Side-chain replacements in a minibinder against a bacterial COQ10 START domain protein

The target is a bacterial coenzyme Q-binding protein COQ10 START domain-containing protein.

Target sequence: MRSIERSAIVPYSAVAMYELVADIERYPDFLPWCEAACIVSRLDDKVIAGLTIGLGALRTTFTTSNKLAGPQAMIMSLVDGPFRFLEGRWRFDALGNSGCKVLLDMEFEFSSTAQDLLFGRAYELACNDLIGAFTLRARTLYDDRQPY

Starting binder sequence: SKSKAERILERFAEDFEKKVDSPDDEIKALASDYLDQLLSVIENGEGSRPEAVSVLAVFLFFMLAFFSARQ

The two are predicted to dock like this:
Amino acid sequence: MRSIERSAIVPYSAVAMYELVADIERYPDFLPWCEAACIVSRLDDKVIAGLTIGLGALRTTFTTSNKLAGPQAMIMSLVDGPFRFLEGRWRFDALGNSGCKVLLDMEFEFSSTAQDLLFGRAYELACNDLIGAFTLRARTLYDDRQPY
Amino acid sequence: SKSKAERILERFAEDFEKKVDSPDDEIKALASDYLDQLLSVIENGEGSRPEAVSVLAVFLFFMLAFFSARQ
């Protein structure tokens, strides 16, 4: 089992950051690895989503279960997939009126030792950079100084 | 315009399609070779890091899905 913990302090509210992370259908707009996203179902605080991970000719689709506890938290888990277990826990801790500490805890286990030996460190590297993709998106959406 | 990481992924896709029916150890060797190339791009700071890491993620998810389906 591998575990990654990352955090970032951003000048955007916890509500704003939660809404950005929880808006799964917008992921293809800013995550280059995400080719498509759709909502399969919504019931109470649970959202089932399909994500197509791909670039060019390579693609694969996964189904996620997303437990929403806005604006404080969101938990994304694979329903079925190539991991024995994969879960991402987002937390959004308010810092005053206009700031937020964003935390991401990732836990995953590969289905075999061979997969872990081959891919394990590279997955950790990719997971470590995930929080940065969302903080960059926040600047694009919320920062008055961005020309885009 | 295509980054170096994206061009590596395109070449991987071409080579992978030719070897999809090969024994698992040949496919693992191919995957290991291209993984090293993608990691080198990131380690050497060649191009945009967010883009290179995104290409790495696509590669990893694709290969993991492929090996899991063959079990």
């Amino acid at each position: 089992m591998r575990s990654i913990e990352r955090s970032a302090i951003v000048p955007y509210s916890a509500v704003a950051m939660y809404e950005l992370v929880a808006d799964i259908e917008r992921y293809p707009d800013f995550l280059p690895w995400c080719e498509a996203a759709c909502i399969v179902s919504r019931l109470d605080d649970k959202v089932i989503a399909g994500l197509t991970i791909g670039l060019g000719a390579l693609r694969t689709t996964f189904t996620t279960s997303n437990k929403l506890a806005g604006p404080q938290a969101m938990i994304m888990s694979l329903v079925d997939g190539p991991f024995r277990f994969l879960e991402g826990r987002w937390r959004f801790d308010a810092l005053g009126n206009s700031g937020c500490k964003v935390l991401l805890d990732m836990e995953f286990e590969f289905s075999s030792t061979a997969q872990d030996l081959l891919f394990g460190r590279a997955y950790e590297l990719a997971c470590n950079d995930l929080i940065g993709a969302f903080t960059l998106r926040a600047r694009t959406l919320y920062d008055d100084r961005q020309p885009y | 315009s295509k980054s170096k990481a994206e061009r590596i992924l395109e070449r991987f896709a071409e080579d992978f399609e030719k070897k999809v029916d090969s024994p698992d150890d040949e496919i693992k060797a191919l995957a290991s070779d291209y993984l090293d190339q993608l990691l080198s791009v990131i380690e050497n700071g060649e191009g945009s890091r967010p883009e290179a890491v995104s290409v790495l993620a696509v590669f990893l998810f694709f290969m993991l899905a492929f090996f899991s389906a063959r079990q």

All structures and binding effects described here come from computation, and none has been measured.

The first design makes the replacement V53A in the binder's third helix, where valine rests against target A126 and D129. The prediction is a loss in affinity, so the starting sequence remains the working design. Alanine only grazes this surface, and the salt bridge from binder R49 to target D129 disappears. The branched valine probably helps to seat this end of the helix.

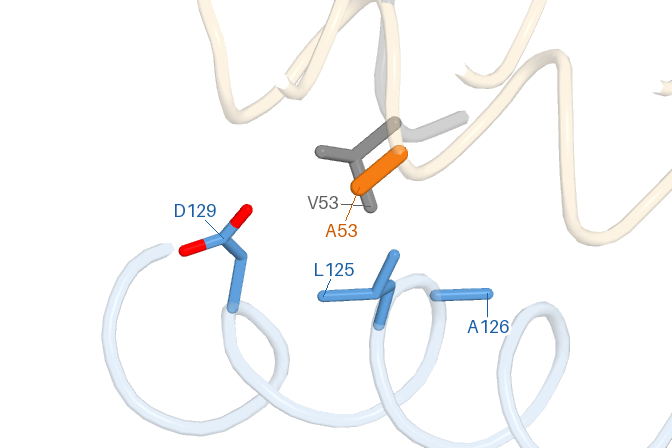
V53A beside target L125, A126 and D129, with the old side chain in gray, the new one in orange and target residues in blue. Throughout, dashed lines are the polar contacts of just the one model drawn; a bond that most other predictions lack is treated as absent in the text.

V58L lengthens a third-helix valine that lies against target W33, G54 and L55. This variant is predicted to bind far worse, and valine stays. No reliable bound arrangement emerges, so there are no new contacts to inspect. Possibly the close approach to a target glycine leaves no room for another carbon.

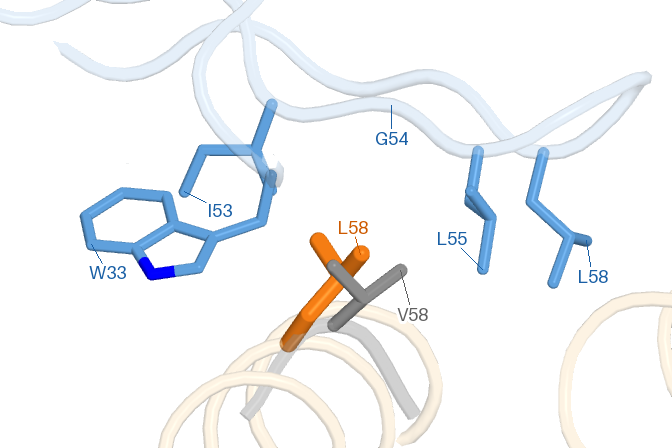
V58L with target W33, I53, G54, L55 and L58.

A65M puts a long side chain in place of a third-helix alanine that just reaches target T60 and P82. Relative to the working design, it is expected to be a much poorer binder and is dropped. The complex cannot be modelled with confidence, which suggests that the space beside this alanine is too small for methionine.

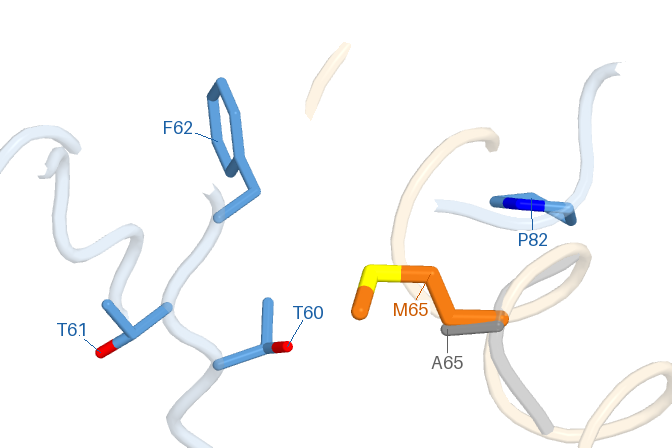
A65M with target T60, T61, F62 and P82.

The next design combines S32M and R49K. Binder S32, in the second helix, skims target L118, while R49, in the third, pairs with target D129. With both replacements, interaction is predicted to be disfavoured, and neither is kept. Methionine settles against target L118, but lysine hardly reaches D129, and binder M63 leaves target F119. The broken salt bridge is a plausible cause, although the two replacements cannot be judged separately.

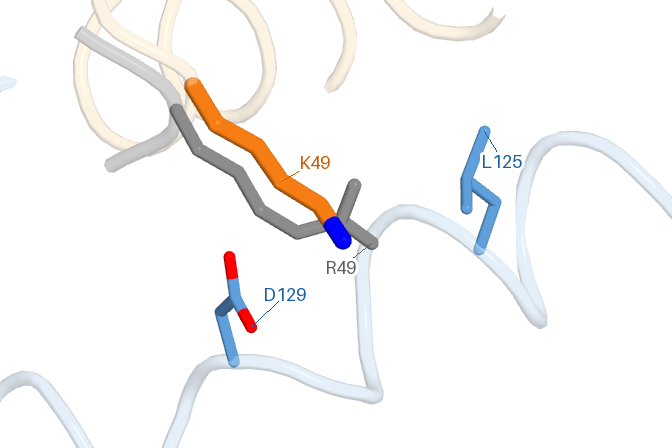
R49K with target L125 and D129.

S68A removes a hydroxyl near the end of the third helix, where serine touches target P82 and hydrogen bonds to its backbone. If the binder takes on S68A, its engagement is expected to be impaired, so serine stays. Alanine still meets P82 but cannot make the hydrogen bond, which probably helps to fasten the helix end.

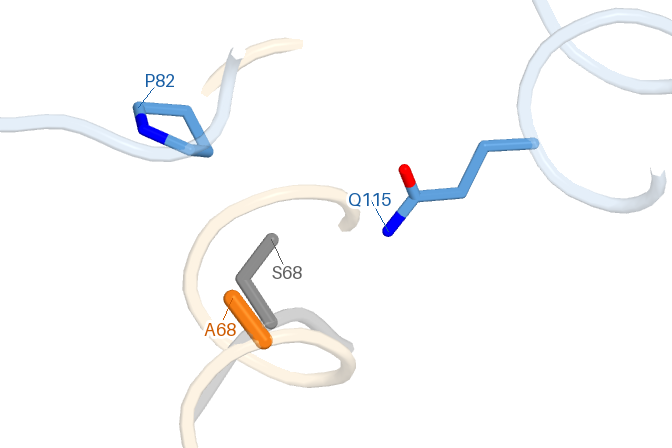
S68A with target P82 and Q115.

F62Y adds a hydroxyl to a third-helix ring that leans on target L58. The computed comparison comes out better, and Y62 enters the working design. Tyrosine meets the same leucine and gains no new partner, so the contacts do not explain the improvement.

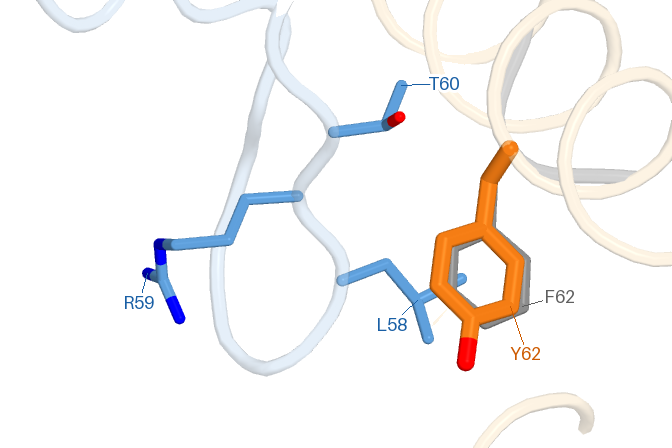
F62Y with target L58, R59 and T60.

L64F enlarges a third-helix leucine surrounded by target P82, F83, F110, Q115, F119 and Y123. A large loss in affinity is predicted, and leucine is retained. Phenylalanine keeps these neighbours except Q115, while binder V58 parts from target I53. The broad, rigid ring may fit this site poorly and displace the helix, despite the aromatic surroundings.

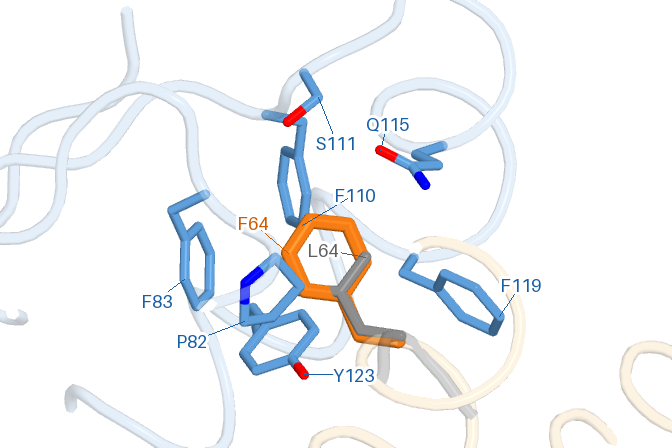
L64F with target P82, F83, F110, S111, Q115, F119 and Y123.

F67M exchanges a ring late in the third helix, in contact with target F119, for a flexible chain. The modelled interface binds about as well as before, and F67 stays. Methionine reaches target L118 and F119, and binder S68 gains a hydrogen bond to target Q115, but binder L64 loses touch with F119. These changes may offset one another.

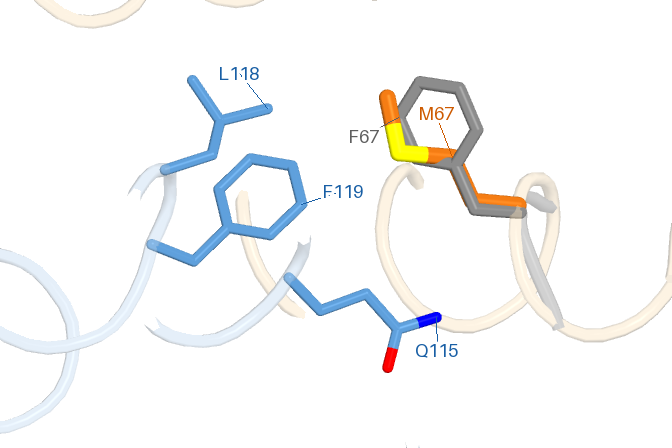
F67M with target Q115, L118 and F119.

L64E brings a charge to the binder position lying among target P82, F83, F110, Q115, F119 and Y123. The result is predicted to be a roughly equivalent binder and is not adopted. Glutamate gives up F119 and Y123 but hydrogen bonds to target Q115 and S111, including the serine backbone. These polar partners probably compensate for the lost nonpolar contact.

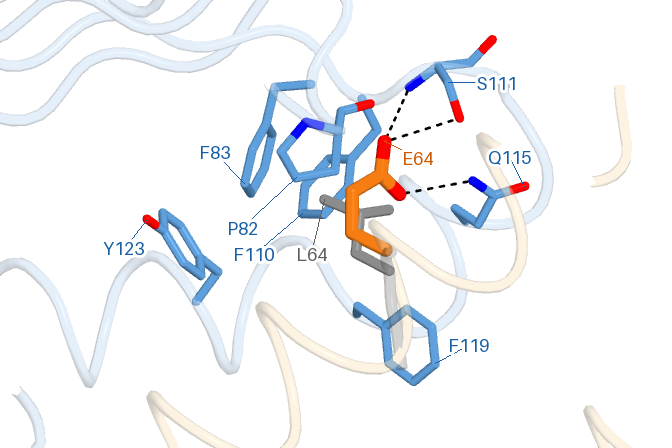
L64E with target P82, F83, F110, S111, Q115, F119 and Y123.

F67V shortens the binder side chain that lies on target F119. Under this replacement, predicted interaction is essentially unaffected, and the working design stands. Valine merely brushes target Q115, to which binder S68 again forms a hydrogen bond. Together with F67M, this suggests that the ring at position 67 is dispensable.

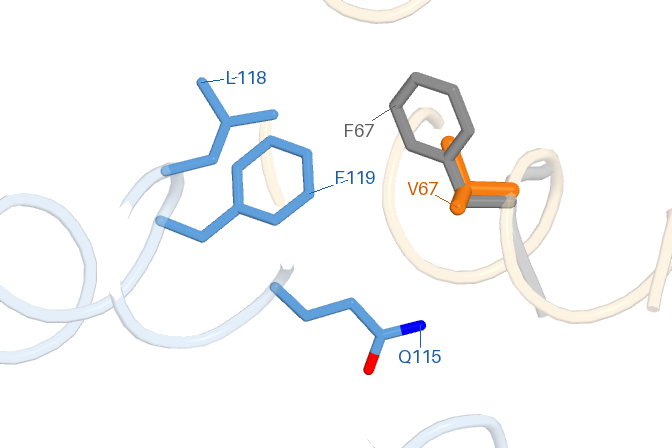
F67V with target Q115, L118 and F119.

F61W enlarges a ring in the middle of the third helix that sits among target I53, F62, F83, L86 and Y123. With tryptophan here, engagement is expected to be enhanced, and W61 is carried forward. The indole keeps those neighbours, extends to target L78 and P82, and hydrogen bonds to Y123. Fuller occupation of this hydrophobic pocket seems to outweigh losses elsewhere, including the hydrogen bond from binder S68 to target P82.

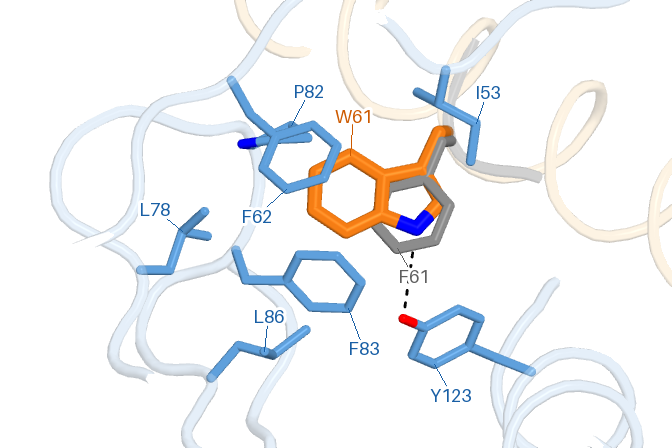
F61W with target I53, F62, L78, P82, F83, L86 and Y123.

W61I and A65I come together, replacing the binder's pocket tryptophan and the alanine now resting on target T60. Computed binding is far worse than for the working design, and both are discarded. I61 retains only target I53 and a backbone hydrogen bond to Y123, while I65 still meets T60. The emptied pocket is a likely cause, though bulk at position 65 may contribute.

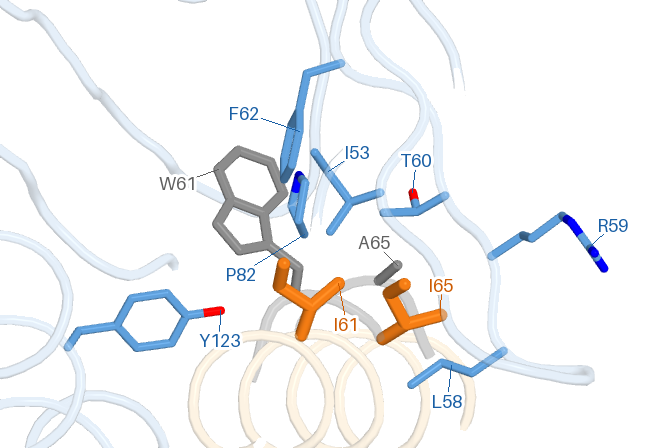
W61I and A65I with target I53, L58, R59, T60, F62, P82 and Y123.

W61M alone puts a flexible chain where the indole spans the pocket from target I53 to F83. The forecast is a large drop in affinity, so tryptophan remains. Methionine touches much of the same lining but misses target L78 and L86 and the hydrogen bond to Y123. Hydrophobic character apparently cannot substitute for a broad aromatic surface here.

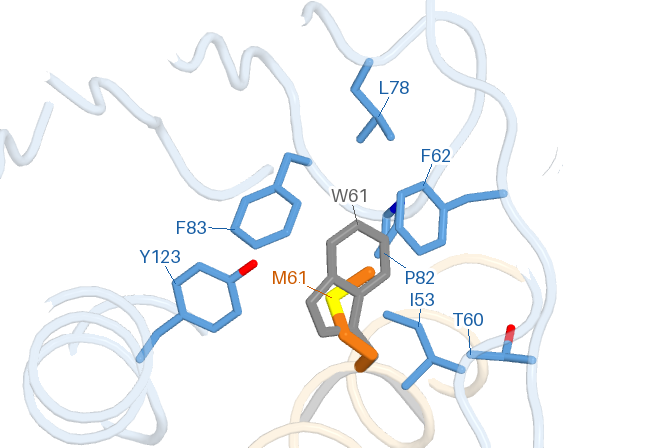
W61M with target I53, T60, F62, L78, P82, F83 and Y123.

Another design pairs W61I with L64A, shrinking the pocket tryptophan and the leucine beside target P82, F83, F110, Q115 and F119. This interface is predicted to bind far worse, and the pair is set aside. I61 reaches only target I53, while A64 keeps P82 and makes a backbone hydrogen bond to Q115. Withdrawal from the target's aromatic residues probably explains the loss, but the share of each replacement is unknown.

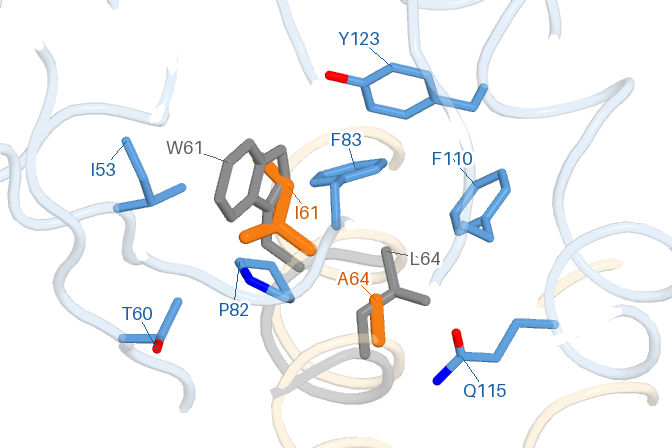
W61I and L64A with target I53, T60, P82, F83, F110, Q115 and Y123.

A57F and L64I change a third-helix alanine that scarcely reaches target I53 and A126, along with the leucine next to target F83 and F110. Together they make a better predicted binder, and both join the working design. F57 nestles among target W33, I53, Y123 and L130, and I64 keeps the leucine's partners except Q115. Binder S68 also regains its hydrogen bond to target P82. Filling vacant space at position 57 is an attractive explanation, but neither replacement is tested alone.

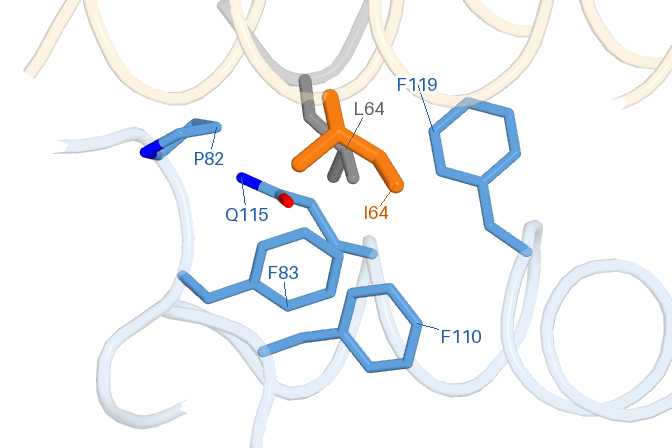
L64I with target P82, F83, F110, Q115 and F119.

W61F restores the original ring where tryptophan now contacts target I53, F62, P82, F83, L86 and Y123. In this variant, modelled interaction is disfavoured, and W61 is kept. Phenylalanine loses P82, L86 and the hydrogen bond to Y123. The pocket appears to prefer the indole even with binder F57 nearby.

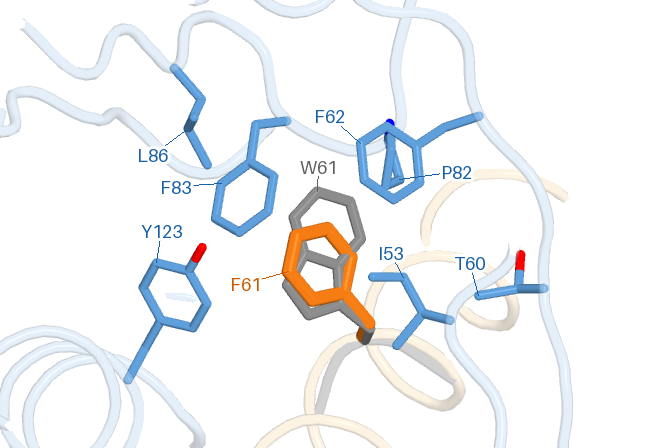
W61F with target I53, T60, F62, P82, F83, L86 and Y123.

L35Y replaces a second-helix leucine that touches target A122. If the binder takes on tyrosine here, engagement is expected to be severely impaired, so leucine stays. Tyrosine adds contacts with target L118 and F119 and a hydrogen bond to the L118 backbone, yet binder L39 and I42 separate from target A122 and L125, respectively. The larger residue may prop the rest of the second helix away from the target.

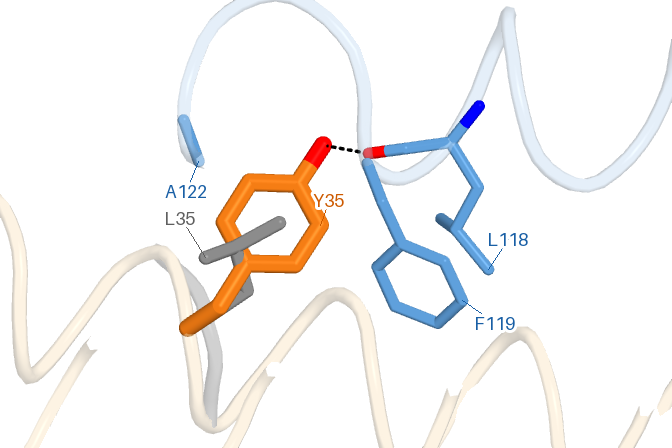
L35Y with target L118, F119 and A122.

Y62R places a charged chain where the binder's tyrosine lies against target L58. Computed binding is about level with the working design, which keeps Y62. Arginine preserves the L58 contact, probably through its aliphatic stem, and adds a backbone hydrogen bond with target T60. An aromatic ring therefore seems unnecessary here.

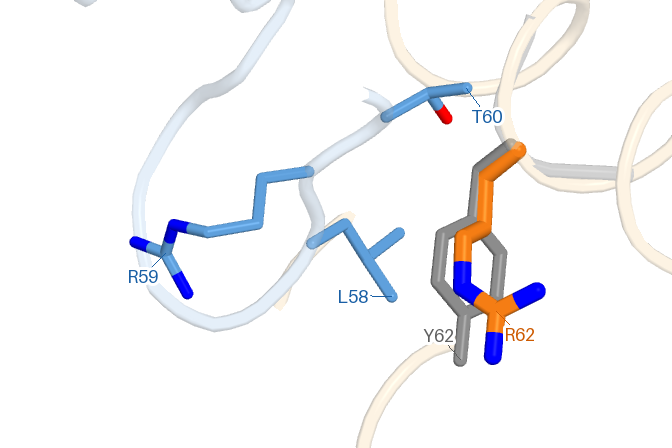
Y62R with target L58, R59 and T60.

The best design overall carries A57F, F61W, F62Y and L64I. It is predicted to bind far better than the starting design, and its interface is modelled with confidence.

Final binder sequence: SKSKAERILERFAEDFEKKVDSPDDEIKALASDYLDQLLSVIENGEGSRPEAVSVLFVFLWYMIAFFSARQ

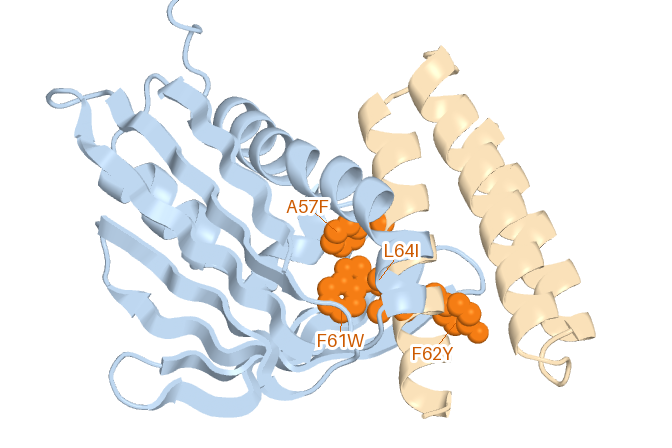
The whole final complex, with the target in pale blue, the binder in pale orange and the side chains that differ from the start as orange spheres.

The predictions favour a binder whose third helix presents a largely hydrophobic face to the target's aromatic residues. Binder position 61 is central: tryptophan fills the pocket and hydrogen bonds to target Y123, phenylalanine does less well, and methionine does far worse. Phenylalanine at 57 and isoleucine at 64 are favoured as a pair. Valines at 53 and 58 and a hydrogen-bonding serine at 68 support this core, probably helped by arginine at 49 opposite target D129.

There is more latitude at binder position 62, where tyrosine is preferred to phenylalanine and arginine does about as well as tyrosine, and at 67, which accepts methionine or valine. Position 64 tolerates glutamate in place of leucine, apparently because polar partners lie within reach. The predictions argue against shrinking positions 53 and 61, and strongly against the added bulk of tyrosine at 35, leucine at 58, phenylalanine at 64 or methionine at 65.